Mutations in a nanobody against L-dopachrome isomerase

The target is L-dopachrome isomerase from Acariformes: MPTLEVQTNVDASKLTPELAGKAAQVVADALGKPKSYVIVSFKSAVMSMGGESGPTAIAHLGSIGKIDREMNKKTSKALSAFLVKELGLPEDKFYIMFHNLNKENVGWKGTTFDDFL

The starting nanobody, numbered sequentially along its chain, is: QVQLVESGGGSVQAGGSLRLSCAASGYTDDFIIMAWFRQAPGKGDERVAVIMPVADSTNYADSVKGRFTISQDNAKNTVYLQMNSLKPEDTALYYCASLSLSSRSREYDNWGQGTQVTVSS

Modelled complex:
Amino acid sequence: MPTLEVQTNVDASKLTPELAGKAAQVVADALGKPKSYVIVSFKSAVMSMGGESGPTAIAHLGSIGKIDREMNKKTSKALSAFLVKELGLPEDKFYIMFHNLNKENVGWKGTTFDDFL
Amino acid sequence: QVQLVESGGGSVQAGGSLRLSCAASGYTDDFIIMAWFRQAPGKGDERVAVIMPVADSTNYADSVKGRFTISQDNAKNTVYLQMNSLKPEDTALYYCASLSLSSRSREYDNWGQGTQVTVSS
């Protein structure tokens, strides 16, 4: 169920299956959810921040729960450290959007997670 | 191969409490649902409690709401059923089941053998 989507203009050669695997572990640890639940996507994109074409990214983290004021601070710290280390992004050149999803609004196996309760 | 083993059943007087355990062994890190079922003699199966860690959710049958609590240990390989304010109607074989992320159906794919709970008046 947790999903991480990252768009970046960092060189596409850095966007590997190994990176996605590492990101999945970072998300799992931060949210206290099994790594097997996590879907990660990295995409190359033409991007700017402040009208400049330097290194930047947009990240979306979705989860059913584990998204709140205090958890988000912890998750932001862990995920930001990962993106800086692995992609060389400056700490102030990306945003992470957190999405707290309702179980009735997440489809799985032809229905919703809510439908299994 | 995943195995589910229940324990903690026994006899208790009405108004008493029991805690059941369901220990999972084998490959368990892709479980998305764990549930407790019960079967009383001459009756069909009833799902009394469910925990869905992927959704941070639990649910209960109306017959046990407010009396039973499902929980999971920190290692996520043992599920508990705390049963309080027990009634003679709660007498049944209690068993646990799991549904894996990799399952090809919506049906539970692992089942325990069960532990007997008997509640006397």

All structures here are computed rather than measured, as is every verdict on whether a change strengthens, weakens or preserves binding.

The first variant changes Ile33 to Ser in CDR1 and Arg106 to Tyr in CDR3, and the predicted outcome is a large loss. In the starting design, both residues rest on the target's Phe116, and Arg106 also touches its Thr111 and hydrogen-bonds to its Lys109 backbone. The variant has no reliable pose, but lost cover for Phe116 is a plausible cause. The starting design remains the current lead.

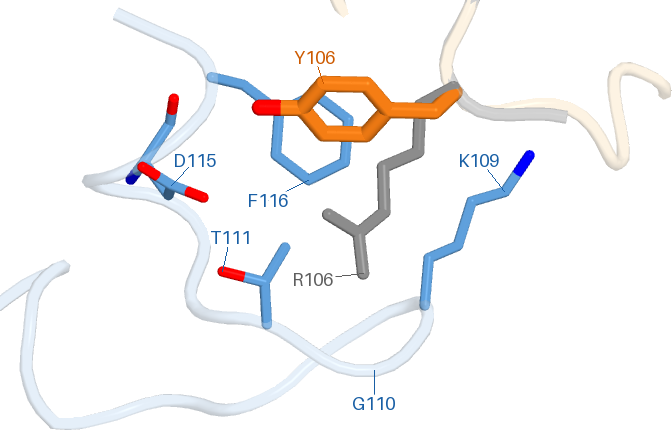
Arg106 to Tyr, overlaid on the earlier pose near target Lys109, Thr111 and Phe116, with the old side chain gray, the new one orange and target residues blue. In every panel, a dashed line is a polar contact in that particular model; some don't hold up in repeat predictions, and the text doesn't count them.

With Ile32 to Leu in CDR1 and Met52 to Ile in CDR2, predicted binding is weaker than for the current lead. Ile32 lies against the target's Tyr37 and Trp108, whereas leucine only grazes Tyr37. Ile52 keeps methionine's contacts with target Phe116 and Leu117 but no longer reaches Phe113. Both mutations preserve hydrophobicity, so side-chain shape probably matters here. Neither is kept.

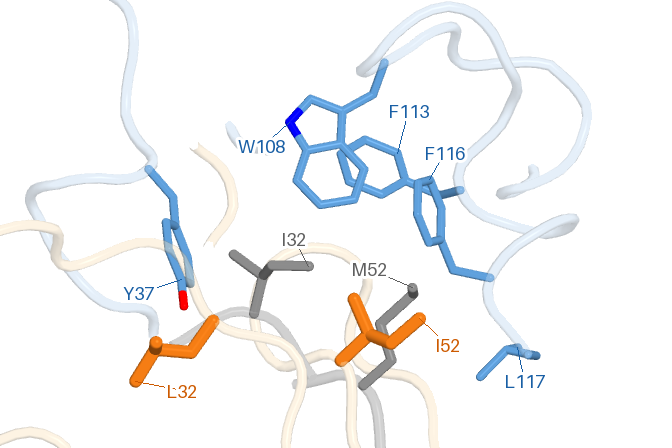
Ile32 to Leu and Met52 to Ile, with target Tyr37, Trp108, Phe113, Phe116 and Leu117.

When Arg104 to Glu and Ser105 to Ala enter CDR3, predicted affinity falls sharply, and no dependable pose emerges. Arg104 only brushes the target's Lys109, and Ser105 bonds to that lysine through its backbone, which alanine could also do. These contacts do not explain the loss, and the pair is dropped.

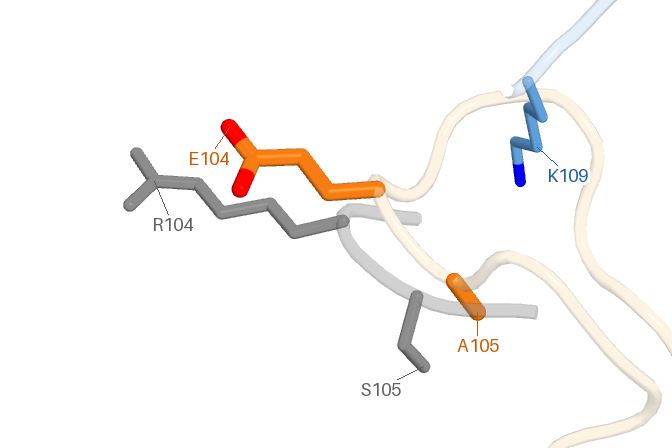
Arg104 to Glu and Ser105 to Ala, beside target Lys109.

The complex bearing Phe31 to Ile and Ile32 to Thr, both in CDR1, is predicted to be tighter. Residue 31 keeps its backbone hydrogen bond to the target's Tyr37, and Thr32 still meets both Tyr37 and Trp108. Threonine branches at the beta carbon, as isoleucine does and leucine does not, which may suit this spot. In CDR2, Val54 gains a backbone-to-backbone bond with target Met1, and Ala55 trades target Lys103 for Phe113. The gain may come from this resettling, though neither mutation can be credited alone. This variant becomes the current lead.

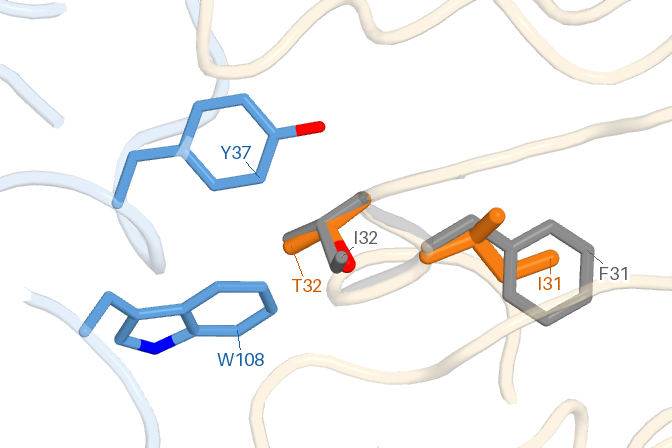
Phe31 to Ile and Ile32 to Thr, with target Tyr37 and Trp108.

Changing Asn59 to Arg in CDR2 and Ser103 to His in CDR3 brings a large predicted loss. Arg59 still touches the target's Leu117, and His103 retains the backbone bond to its Lys109. Elsewhere, binder Asp56 gains a salt bridge to target Lys66, but Ile31, Arg47 and Val54 lose their hydrogen bonds to target Tyr37, Phe116 and Met1, respectively. The larger side chains may shift the whole nanobody, and the lead is unchanged.

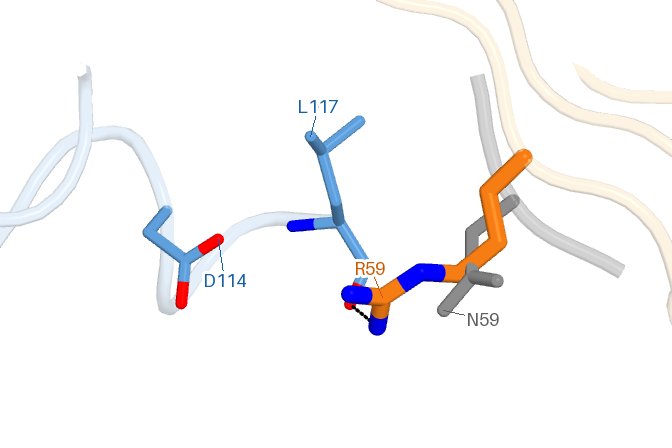
Asn59 to Arg, near target Asp114 and Leu117.

For Pro53 to Phe in CDR2 with Ser105 to Arg in CDR3, computed binding is about level with the current lead. Like the proline, Phe53 only skims the target's Tyr37. Arg105 makes a backbone bond to target Lys109, which Ser105 hardly touches in the lead, but Val54 loses its bond to target Met1. Gains and losses seem to cancel, and the pair is not adopted.

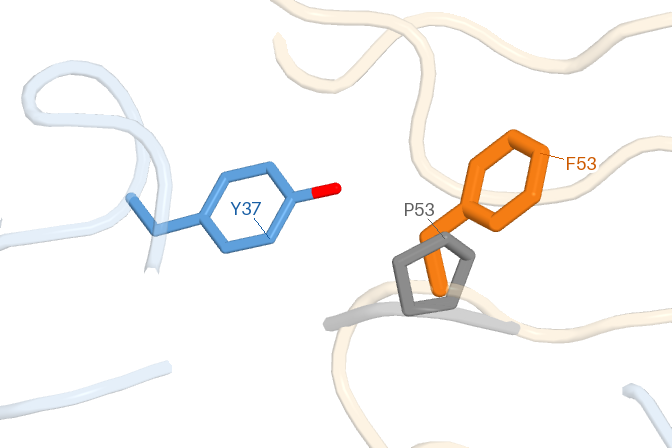
Pro53 to Phe, beside target Tyr37.

When CDR3 takes Leu99 to Met and Ser105 to Thr, predicted affinity holds. Methionine lies on the target's Phe116 as leucine does, suggesting that either aliphatic chain can serve. Thr105 and Ser100 gain backbone bonds to target Lys109, while the bond from Val54 to target Met1 again disappears. The current lead stays.

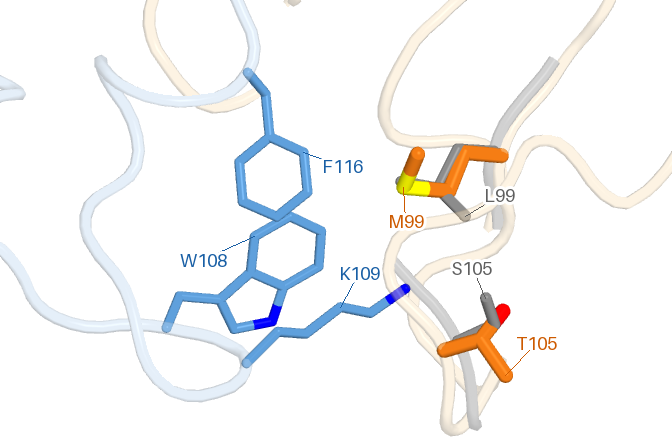
Leu99 to Met and Ser105 to Thr, with target Trp108, Lys109 and Phe116.

The complex with Asn59 to Thr in CDR2 and Ser100 to Phe in CDR3 is expected to be much looser. Thr59 maintains contact with the target's Leu117, and Phe100 adds a backbone bond to its Lys109. However, framework Arg47 lets go of the target's Phe116 backbone, and Arg106 leaves its Thr111. The Arg47 bond also vanishes in the Arg59 variant, hinting that this anchor matters. Both mutations are discarded.

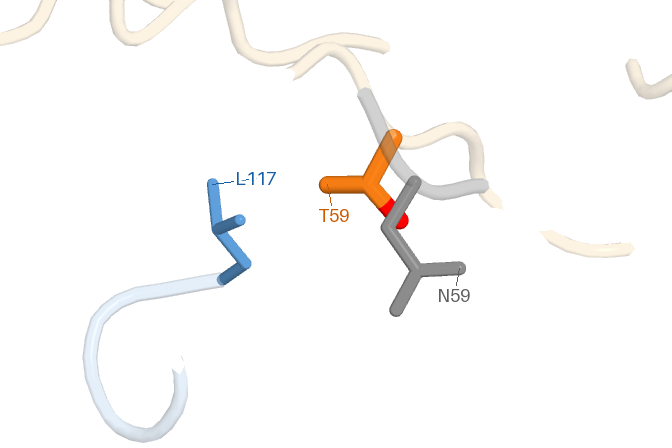
Asn59 to Thr, beside target Leu117.

The predicted result of Ser57 to Gly and Asn59 to Ser, both in CDR2, is little change. Glycine gives up most of serine's contact with the target's Lys103 and Leu117, Ser59 stays against Leu117, and Val54 loses its backbone bond to target Lys33. Small residues appear to be tolerated along this edge, but they offer no advantage and are not kept.

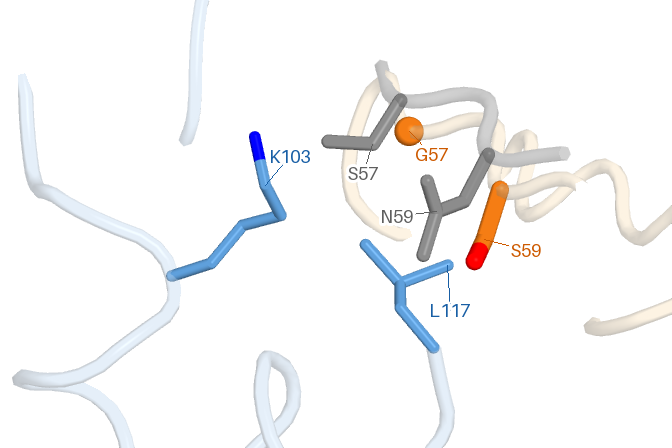
Ser57 to Gly and Asn59 to Ser, with target Lys103 and Leu117.

With Ser57 to Pro and Thr58 to Gln in CDR2, predicted binding is far below that of the current lead, which stays. Ser57 sits against the target's Lys103 and Leu117, while Thr58 scarcely reaches Leu117. The variant cannot be placed with confidence. Since glycine is tolerated at 57, proline's rigid backbone is a likelier culprit than the missing serine, although Gln58 may contribute.

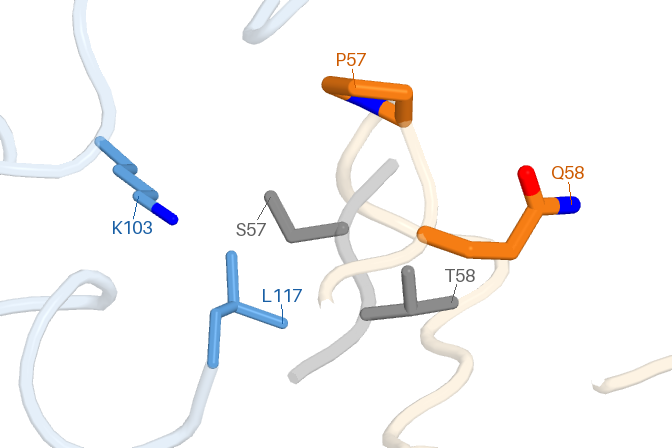
Ser57 to Pro and Thr58 to Gln, with target Lys103 and Leu117.

Putting Val54 to Ile into CDR2 and Leu101 to Phe into CDR3 lowers predicted affinity. Ile54 preserves valine's packing against the target's Met1, Tyr37 and Phe113, along with its backbone bonds. Phe101 keeps leucine's contact with target Trp108, adds Tyr37 and makes a backbone bond to Lys109. The richer contacts leave the decline unexplained, and the lead is unchanged.

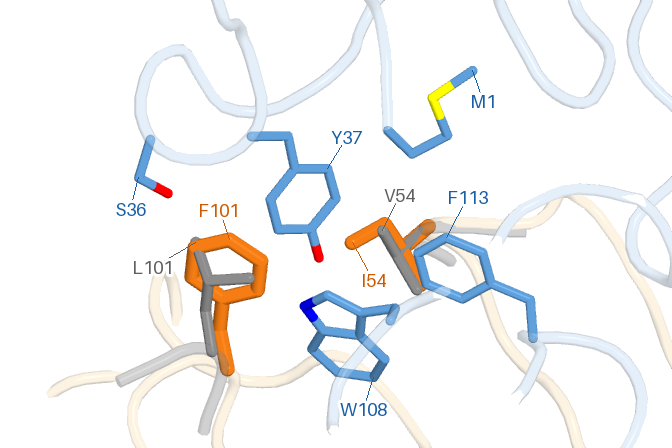
Val54 to Ile and Leu101 to Phe, with target Met1, Tyr37, Trp108 and Phe113.

The complex carrying Asp56 to Ser and Ser57 to Arg in CDR2 is likely much looser, and its pose is unresolved. In the lead, Asp56 lies at the fringe of target residues Ile64 to Lys66, and Ser57 touches target Lys103. Removing a negative charge and adding a bulky positive one near these lysines could cause repulsion or crowding. The pair is set aside.

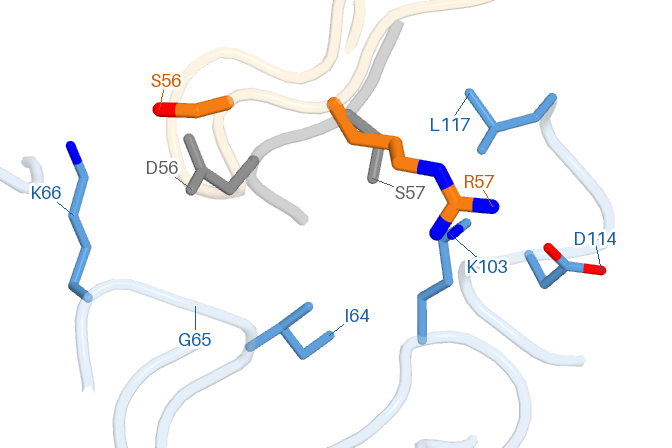
Asp56 to Ser and Ser57 to Arg, overlaid on the earlier pose near target Ile64, Lys66, Lys103 and Leu117.

Ile33 to Phe in CDR1 together with Val50 to Phe in CDR2 gives a large predicted loss, with no trustworthy pose. The original side chains meet the target's Phe116 and Leu117, respectively, and the aromatic rings may be too large for that space. Variants with either a smaller or a larger residue at 33 have now fared poorly, though always with a second mutation. The current lead stays.

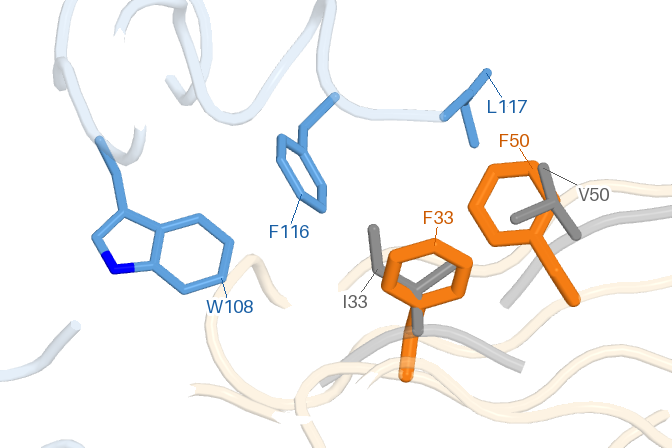
Ile33 to Phe and Val50 to Phe, with target Trp108, Phe116 and Leu117.

With Pro53 to Phe and Val54 to Ile combined in CDR2, predicted binding is stronger. Phe53 now sits against the target's Tyr37, which proline only skims. Ile54 loses the backbone bond to target Lys33 but keeps the one to Met1, and extends its packing from Met1, Tyr37 and Phe113 to Trp108. Binder Asp56 also forms a salt bridge with Lys33. Neither mutation brought a gain with its earlier partner, so they may fill this aromatic patch cooperatively, or those partners may have masked a benefit. This variant becomes the current lead.

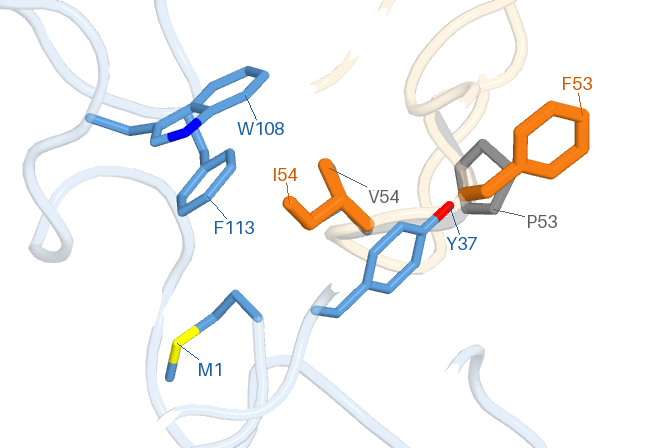
Pro53 to Phe and Val54 to Ile, with target Met1, Tyr37, Trp108 and Phe113.

When Ser103 to Asn and Arg106 to Ile go into CDR3, predicted affinity drops. Asn103 retains the backbone bond to the target's Lys109. Arg106 hydrogen-bonds to the backbone of target Lys109 and Gly110 and lies along Gly110, Thr111 and Phe116, whereas isoleucine merely rests on Lys109 and Phe116. Losing arginine's reach and hydrogen-bond donors is the likely cost, and the pair is not kept.

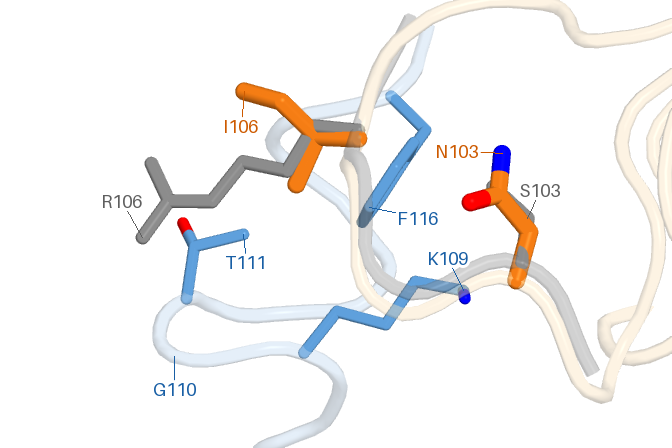
Ser103 to Asn and Arg106 to Ile, with target Lys109, Gly110, Thr111 and Phe116.

The complex with Ala55 to Gln in CDR2 and Arg104 to Tyr in CDR3 is predicted to be far looser and has no convincing pose. Ala55 nestles against the target's Ile64 and Phe113, where a longer, polar chain may not fit. Arg104 hardly contacts target Lys109, yet both variants replacing it fare badly, so it may have a role that the contacts do not reveal. The lead is unchanged.

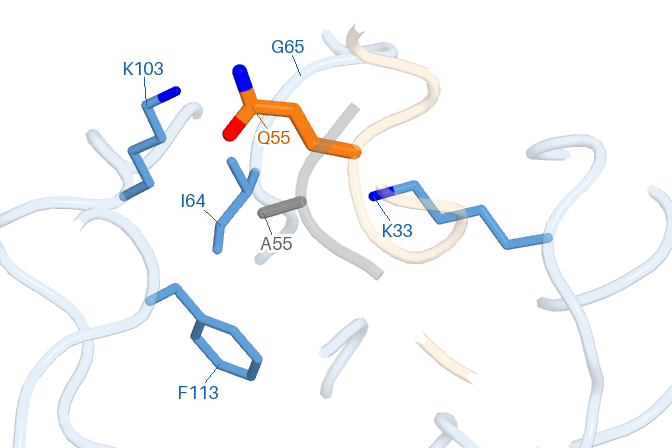
Ala55 to Gln, with target Lys33, Ile64, Lys103 and Phe113.

The best design overall carries Phe31 to Ile, Ile32 to Thr, Pro53 to Phe and Val54 to Ile. It is predicted to bind far better than the starting nanobody, with moderate confidence in the modelled interface. Its sequence is: QVQLVESGGGSVQAGGSLRLSCAASGYTDDITIMAWFRQAPGKGDERVAVIMFIADSTNYADSVKGRFTISQDNAKNTVYLQMNSLKPEDTALYYCASLSLSSRSREYDNWGQGTQVTVSS

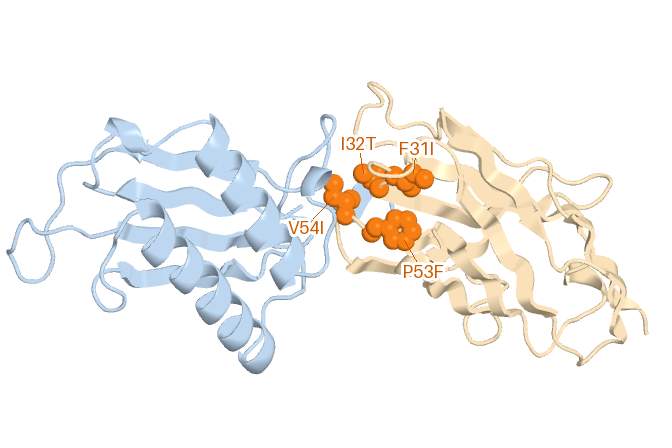
The whole final complex, with the target pale blue, the binder pale orange and the side chains that differ from the start as orange spheres.

For this target, the predictions favor close hydrophobic cover of its Tyr37, Trp108 and Phe113. The binder supplies this with a beta-branched residue at 32, a long, flexible Met52, aromatic Phe53 paired with Ile54, a small Ala55 and Leu101. The target's Phe116 and Leu117 appear to suit aliphatic side chains, namely the binder's Ile33, Val50 and either leucine or methionine at 99.

Around this core, the predictions favor arginines at binder positions 47 and 106 to bond with the target's backbone, an acidic residue at 56 near the target's Lys33 and Lys66, and small residues at 57 and 59. Extra backbone bonds to the target's Lys109 are not enough to improve predicted binding. The changes to avoid, with the caution that each was tested in a pair, are aromatic bulk at 33, 50, 100 or 101, a long chain at 55, proline or arginine at 57, arginine or threonine at 59, and replacement of Arg104 or Arg106.